# Reading a nanobody interface on the ribonuclease VapC

The surface this nanobody covers on VapC, a bacterial ribonuclease, is mostly helical and mixes hydrophobic side chains with charged ones. All structures and binding outcomes here are computed, not measured.

Target: MIVLDTNVLSELWRLAPDRNVLAWMDAQIVETLFLSAITVAELRFGLAAMPQGKRRTIYQERMEREVLPTFTGRVLPFDLDASKSYADLMARARAEGLAIGKADGYIAATAAARGMIVATRNTRPFQAAGLAVIDPWDR

Starting nanobody: EVQLVESGGGVVQPGGSLRLSCVASRILIMFRDFAWYRQTPGNQRDWLATIEKFGDVDYADSVKGRFTVSRDNAKNTVYLQMNSLRPEDTALYYCRDENGGYWGQGTLVTVSS

This is the structural model for those sequences.
Amino acid sequence: MIVLDTNVLSELWRLAPDRNVLAWMDAQIVETLFLSAITVAELRFGLAAMPQGKRRTIYQERMEREVLPTFTGRVLPFDLDASKSYADLMARARAEGLAIGKADGYIAATAAARGMIVATRNTRPFQAAGLAVIDPWDR
Amino acid sequence: EVQLVESGGGVVQPGGSLRLSCVASRILIMFRDFAWYRQTPGNQRDWLATIEKFGDVDYADSVKGRFTVSRDNAKNTVYLQMNSLRPEDTALYYCRDENGGYWGQGTLVTVSS
């Protein structure tokens, strides 16, 4: 079971997505892929912050009508179990002098509470959180 | 395994119309650019049209005005509407995922009187 970080989904919407990312995604079974509610919030915010226009409308409609329904039942909430994991991993990182941003910490805690792997280009914060991490850009 | 399945081919008279479908599995076409190609025996595959993930379409001159590509991301399907068909359009028609490089097995279109 793998939690996709924001940058993995964003890559798939680029004009020319990285071939390693596409190959990695094509090797996965969709039902084993999960999103954090924090990732969904980041994606929705990024779209809402775009200038008003046709592009913003298309992307928002695809997010709400295509992407989210694909992950029905697989968008993980930040719950009380995740809050315990967040406190533990953020306190440990602080004690070790490791930097983890709040959003990355929330995503990491969501994955950690469920024993899940994180797929991301930005591996360092999740490794610092003590998670198993996949970099789909890496061979 | 990723699979692209074309359908809708058949026999049609000159001037007729057909609508081809390409249904994808194991990939989400909302992230993919797709193209249609065709092939006659003994020849290489000819590019016909490309539909980008965000809807922009480019056509080969030989089919411009007669063929229309569209997509339905919810059904994970790409379409080729072929109008004003000519005997020269007789071919095996393929869809291709232009980002992943996957091909369908093709659907035969025969235009004859």
């Amino acid at each position: 079971m793998i939690v996709l970080d924001t940058n993995v989904l964003s890559e798939l919407w680029r004009l020319a997505p990285d071939r390693n990312v596409l190959a990695w995604m094509d090797a996965q079974i969709v039902e084993t892929l999960f999103l954090s509610a924090i990732t969904v919030a980041e994606l929705r915010f990024g779209l809402a912050a775009m200038p008003q226009g046709k592009r913003r409308t298309i992307y928002q409609e695809r997010m709400e009508r295509e992407v989210l329904p694909t992950f029905t039942g697989r968008v993980l909430p930040f719950d009380l179990d995740a809050s315990k994991s967040y406190a533990d991993l953020m306190a440990r990182a602080r004690a070790e002098g490791l930097a983890i941003g709040k959003a990355d910490g929330y995503i990491a805690a969501t994955a950690a509470a469920r024993g899940m792997i994180v797929a991301t280009r930005n591996t360092r914060p999740f490794q610092a959180a003590g998670l198993a991490v996949i970099d789909p850009w890496d061979r | 395994e990723v699979q692209l399945v074309e359908s809708g081919g058949g026999v049609v008279q000159p001037g007729g119309s057909l609508r081809l479908s390409c249904v994808a599995s194991r990939i989400l076409i909302m992230f993919r650019d797709f193209a249609w190609y065709r092939q006659t025996p003994g020849n290489q595959r000819d590019w016909l049209a490309t539909i980008e993930k965000f809807g922009d379409v480019d056509y080969a001159d030989s089919v411009k005005g007669r063929f229309t590509v569209s997509r339905d991301n919810a059904k994970n399907t790409v379409y080729l509407q072929m109008n004003s068909l000519r005997p020269e359009d007789t071919a095996l028609y393929y869809c291709r995922d232009e980002n992943g490089g996957y091909w369908g097995q093709g659907t035969l279109v025969t235009v004859s009187s």

Numbering runs sequentially along each chain, not by an antibody scheme. Mutations are always in the binder, and each trial is compared with the parent, meaning the best design so far.

## CDR3 and the neighbouring loops

Trial 1 is G100N, at a CDR3 glycine that only grazes target Leu22. The predicted effect on binding is strongly negative. No reliable pose emerges, so there are no new contacts to inspect, but a polar amide may be a poor neighbour for that leucine.

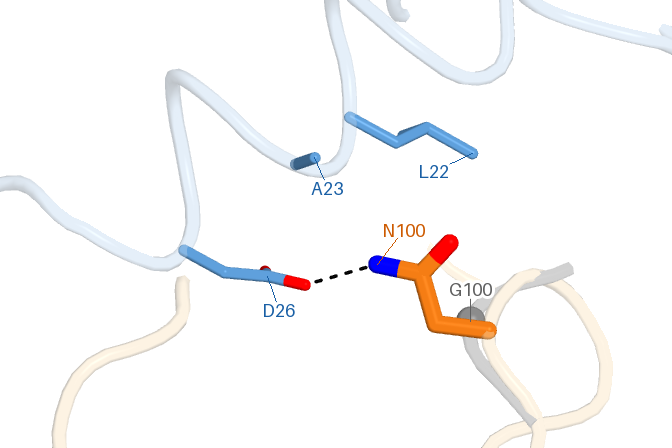
G100N near target Leu22, Ala23 and Asp26, with the old side chain gray, the new one orange and target residues blue. These views use one predicted model apiece and draw its polar contacts as dashes; some don't hold up in repeat predictions, and the text doesn't count them.

Trial 2, N99V, replaces an asparagine that brushes target Leu15, Pro17, Arg19 and Leu22. The binder's modelled hold on the target loosens, and its placement becomes uncertain. Such light contacts don't explain the loss, though a β-branched valine could alter the loop's shape.

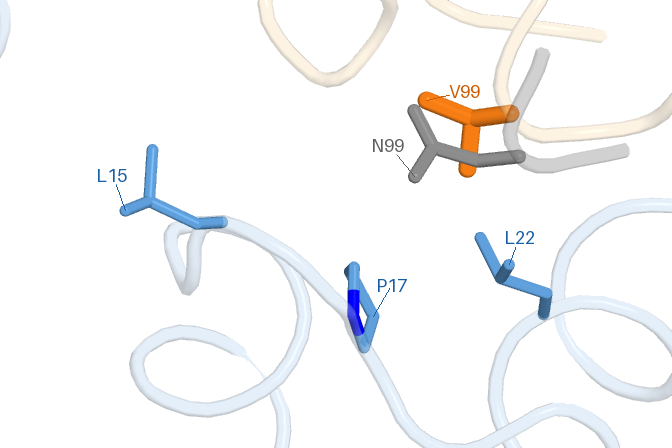
N99V beside target Leu15, Pro17 and Leu22.

Trial 3 pairs R32F with F54E. Binder Arg32 forms a salt bridge with target Asp26, while Phe54 lies against target Trp13, Ile58 and Tyr59. This variant is predicted to underperform the parent badly, and it has no dependable pose. Either removing the salt bridge or putting a charge on a hydrophobic patch could be responsible.

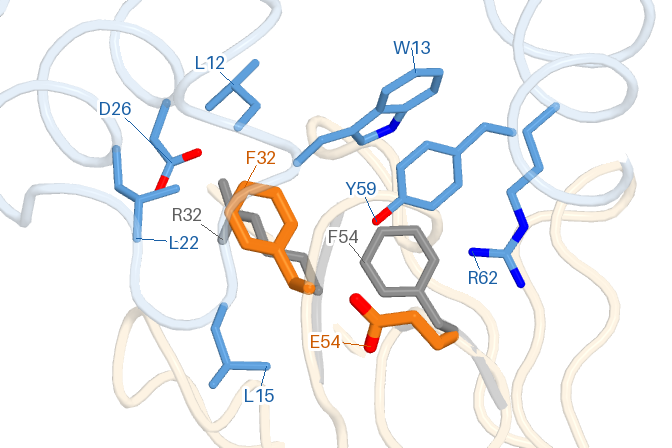
R32F and F54E laid onto the parent's pose, with target residues including Trp13, Asp26 and Tyr59.

Trial 4 combines N99R, at the lightly touching asparagine, with Y102F, at a tyrosine that rests on target Asp26 and hydrogen-bonds to it. Introducing both is expected to lower binding sharply, and the complex cannot be modelled with confidence. Phenylalanine lacks the bonding hydroxyl, and the arginine might repel target Arg19, but the two effects can't be separated.

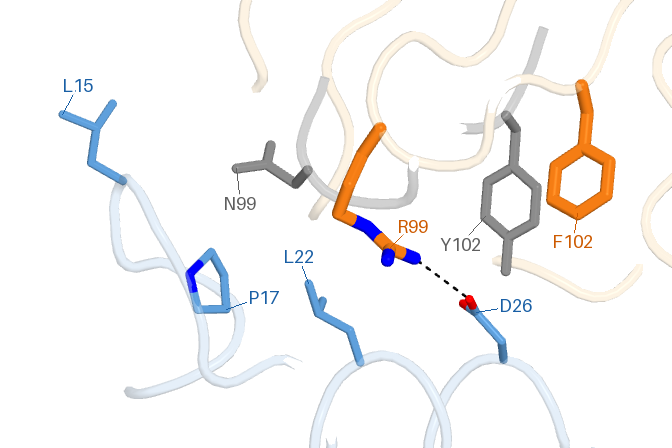
N99R and Y102F near target Leu15, Pro17, Leu22 and Asp26.

## CDR1 and the hydrophobic face

Trial 5, F31Y, adds a hydroxyl to a ring that nestles against target Leu9, Leu12 and Trp13. The computed effect is strongly negative, with no trustworthy pose. That patch probably offers the hydroxyl neither room nor a partner to replace the water it sheds.

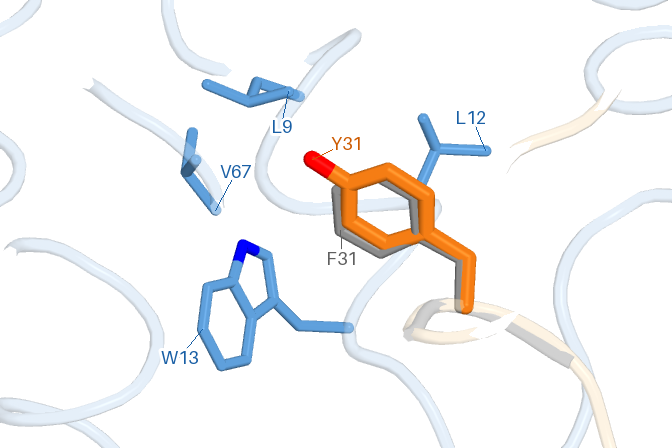
F31Y among target Leu9, Leu12, Trp13 and Val67.

Trial 6 is R26Y, at an arginine that just skims target residues Asp26 through Ile29. The predicted hold loosens greatly, and no clear pose remains. The direct contacts are too faint to account for this.

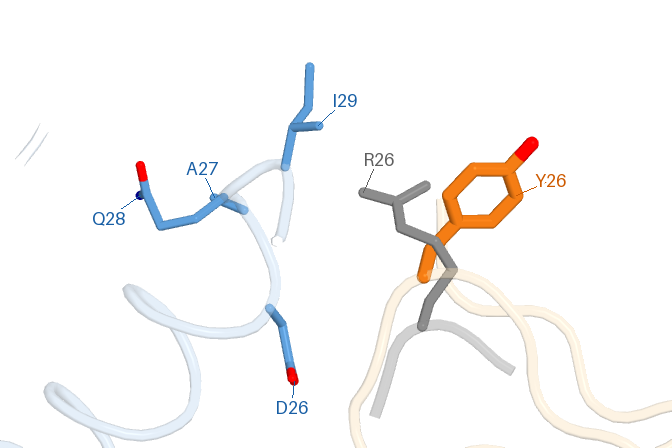
R26Y alongside target Asp26, Ala27, Gln28 and Ile29.

Trial 7 makes L28F and G100L. Binder Leu28 sits against target Thr70, and Gly100 hardly reaches target Leu22. The double mutant is predicted to outbind the parent by a wide margin and becomes the new parent.

Phe28 now touches target Met25 and Val30 as well as Thr70, and Leu100 covers target Arg19, Leu22 and Ala23. Binder Arg32 and Asn99 also settle onto Leu22, and Asn99 gains a backbone hydrogen bond to Arg19, although binder Lys53 loses its packing on target Trp13. Both mutations plausibly bury more nonpolar surface, but this trial can't divide the credit.

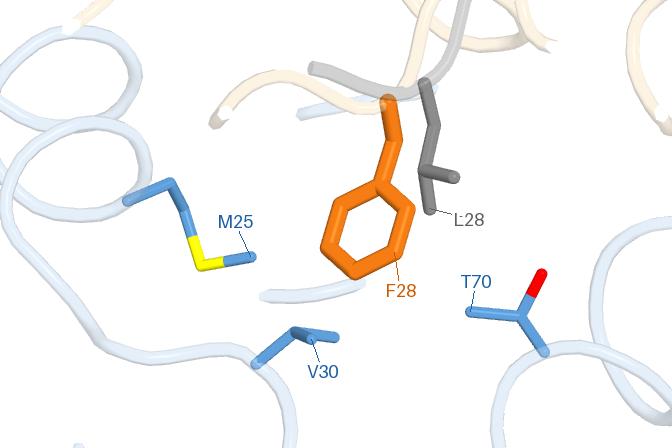
L28F with target Met25, Val30 and Thr70.

Trial 8 brings F28V, F31L, F54I and N99W. Phe28 and Asn99 have the contacts just described, Phe31 lies on target Leu9, Leu12 and Trp13, and Phe54 on target Tyr59 and Arg62. Introducing the four is predicted to lower binding steeply and leaves the pose unresolved. Shrinking three aromatic side chains may leave gaps, and tryptophan may crowd CDR3, but no single culprit can be named.

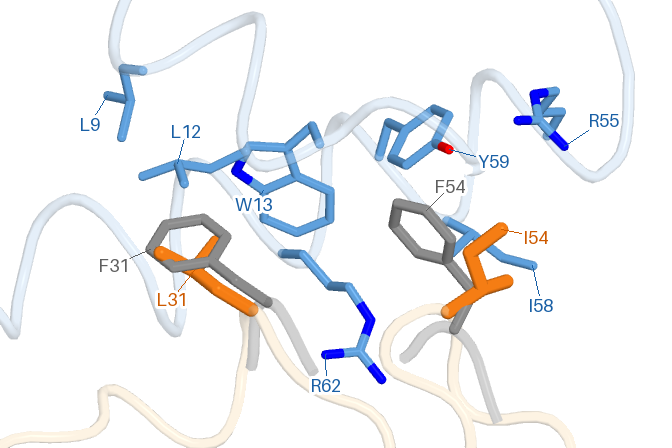
F31L and F54I with target residues including Leu12, Trp13, Ile58 and Tyr59.

Trial 9, I29L, changes a residue with no consistent target contact. The predicted effect on binding is positive, and this design becomes the parent. Leu29 makes no lasting contact either. Elsewhere, binder Phe54 regains target Ile58, while binder Ile27 and Tyr102 stop packing against target Asp26. The benefit is presumably indirect, perhaps through how CDR1 folds.

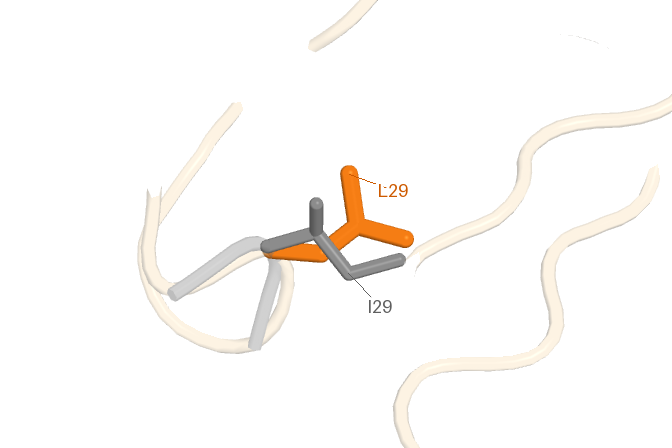
I29L, with no target residue close enough to be drawn.

## CDR2 and the edges of the site

Trial 10 combines E52D, K53I, F54I and G101D. Glu52 and Gly101 have no regular contact with the target. Lys53 hydrogen-bonds to the backbone of target Arg14 and has a backbone hydrogen bond with target Arg62, and Phe54 leans on target Ile58 and Tyr59. With these mutations the modelled hold tightens, and all four carry forward.

The pose shifts. Ile53 keeps the Arg62 bond and packs against target Trp13 and Tyr59, while Ile54 adds target Arg55 to the earlier contacts. Asp101 forms a salt bridge with target Arg19, and Asp52 still has no steady partner. Binder Phe28 gains target Leu9 and Leu12, plus a backbone hydrogen bond to target Asp26, while binder Val2, Arg26 and Met30 each lose a contact.

Better hydrophobic coverage and the new charge pair are both plausible causes. F54I also appears in trial 8, which shows how little a group's outcome says about one member.

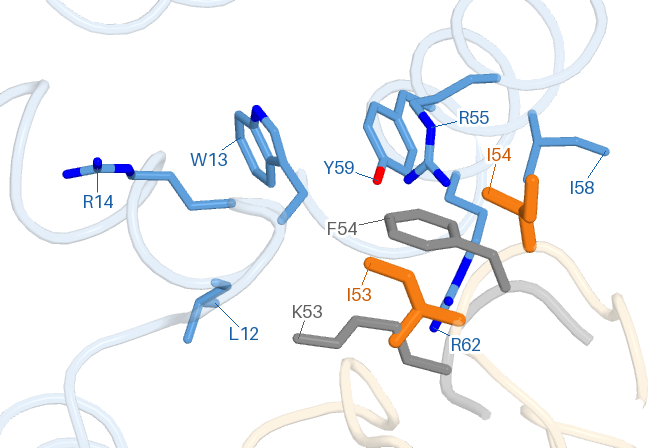
K53I and F54I with target residues including Trp13, Arg55, Ile58, Tyr59 and Arg62.

## The Arg19 to Asp26 stretch and its surroundings

Trial 11 is L29N with L100A. Leu29 by now touches target Val67, and Leu100 lies across target Arg19, Leu22 and Ala23, with a backbone hydrogen bond to Arg19. The variant is predicted to fall far short of the parent and has no convincing pose. Both mutations give up hydrophobic bulk, so either could contribute.

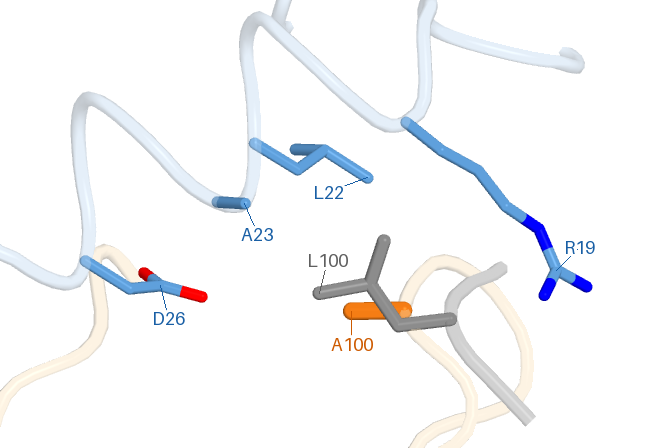
L100A facing target Arg19, Leu22, Ala23 and Asp26.

Trial 12 makes I27S, F28Y, R32E and D101E. Ile27 scarcely meets target Asp26, while Phe28 is surrounded by target Leu9, Leu12, Met25, Val30 and Phe71. Arg32 pairs with target Asp26 and rests on Leu22, and Asp101 pairs with target Arg19. Introducing the set is expected to lower binding greatly, and no firm pose is found. Likely suspects are an acid facing Asp26 and a hydroxyl entering the hydrophobic pocket, though neither is tested alone.

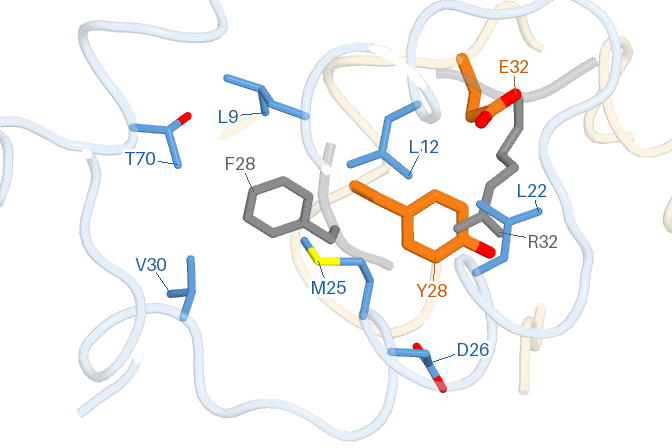
F28Y and R32E with target residues including Leu9, Leu12, Met25, Asp26 and Val30.

Trial 13 is L100N alone, replacing the leucine over target Arg19, Leu22 and Ala23. Its computed effect is strongly negative, and the binder's position becomes uncertain. Asparagine is close to leucine in size, so this suggests that the site needs nonpolar character, consistent with trial 1.

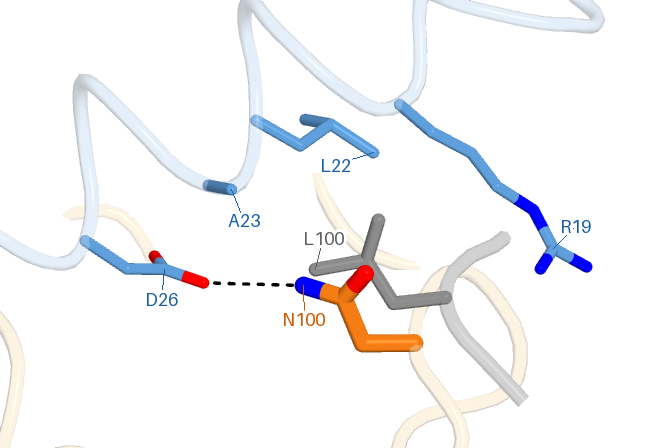
L100N next to target Arg19, Leu22, Ala23 and Asp26.

Trial 14 combines F28V, L29W, R32L and I54Y. In the parent, Phe28 fills its hydrophobic pocket, Leu29 touches target Val67, Arg32 bridges to target Asp26, and Ile54 contacts target Arg55, Ile58 and Tyr59. The predicted hold loosens dramatically.

In the shifted pose, Val28 reaches only target Met25 and Asp26, and Trp29 has no stable contact. Leu32 keeps target Leu22 but cannot form the salt bridge. Tyr54 touches target Leu15 and hydrogen-bonds to Tyr59, and binder Arg26 pairs with target Asp26. These gains apparently don't offset the vacated pocket and other losses, including binder Phe31's contacts with target Arg62 and Val67.

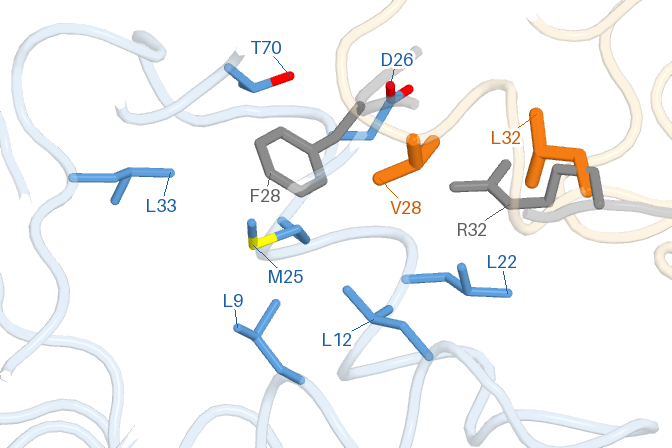
F28V and R32L with target residues including Leu9, Leu12, Leu22, Met25 and Asp26.

Trial 15, R26L, replaces an arginine in only glancing contact with target Asp26. The mutant is predicted to underperform the parent by a long way. Leu26 touches just as lightly, but binder Phe28 loses target Leu9, Val30 and its backbone bond to Asp26, while binder Val2 and Ile27 pick up contacts. Taken with R26Y, this suggests that Arg26 helps position CDR1 or supplies useful charge near Asp26.

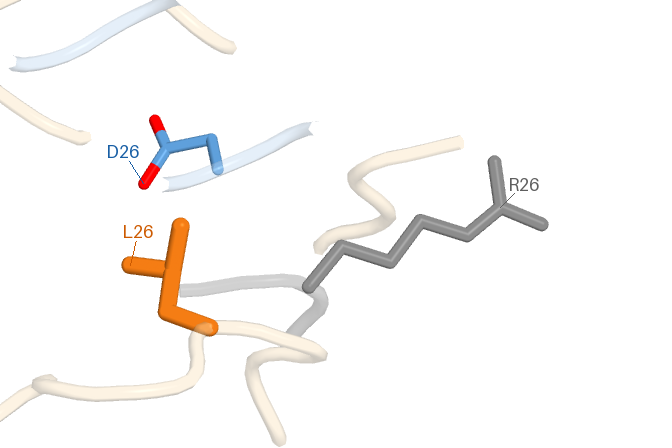
R26L beside target Asp26.

## What this surface asks of a binder

The best design comes from trial 10 and carries L28F, I29L, E52D, K53I, F54I, G100L and G101D. It is predicted to bind far better than the starting nanobody, with a confidently modelled interface.

Final nanobody: EVQLVESGGGVVQPGGSLRLSCVASRIFLMFRDFAWYRQTPGNQRDWLATIDIIGDVDYADSVKGRFTVSRDNAKNTVYLQMNSLRPEDTALYYCRDENLDYWGQGTLVTVSS

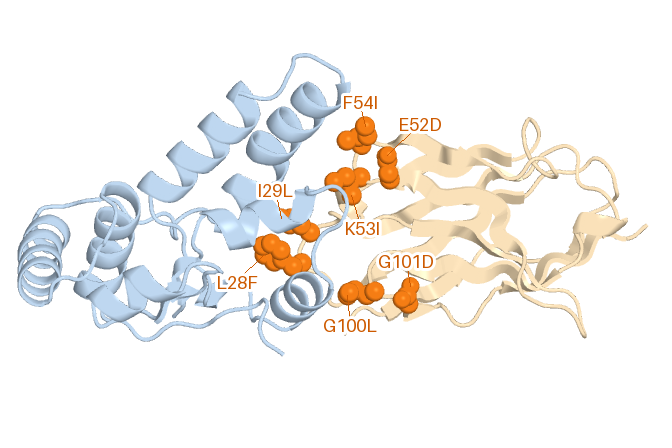
The whole final complex, with the target pale blue, the binder pale orange and side chains that differ from the start as orange spheres.

The predictions favor a hydrophobic centre. Binder Phe28 occupies the pocket of target Leu9, Leu12, Met25, Val30 and Phe71, and Phe31 covers target Leu12, Trp13 and Val67. Leucine suits binder position 29, and at 100 it covers target Leu22 and Ala23. Isoleucines at 53 and 54 fit the target's Trp13, Ile58 and Tyr59 patch, though their support comes from a combined trial.

Around that centre, the favored design matches charges: binder Arg32 with target Asp26, binder Asp101 with target Arg19, and binder Asp56 with target Lys54.

The clearest things the predictions advise against are a hydroxyl on Phe31, a polar amide at 100, and replacing the binder's Arg26 or Asn99, even where their contacts look slight. Shrinking Phe28 and removing the charge of Arg32 also look risky, although those changes appear only alongside others.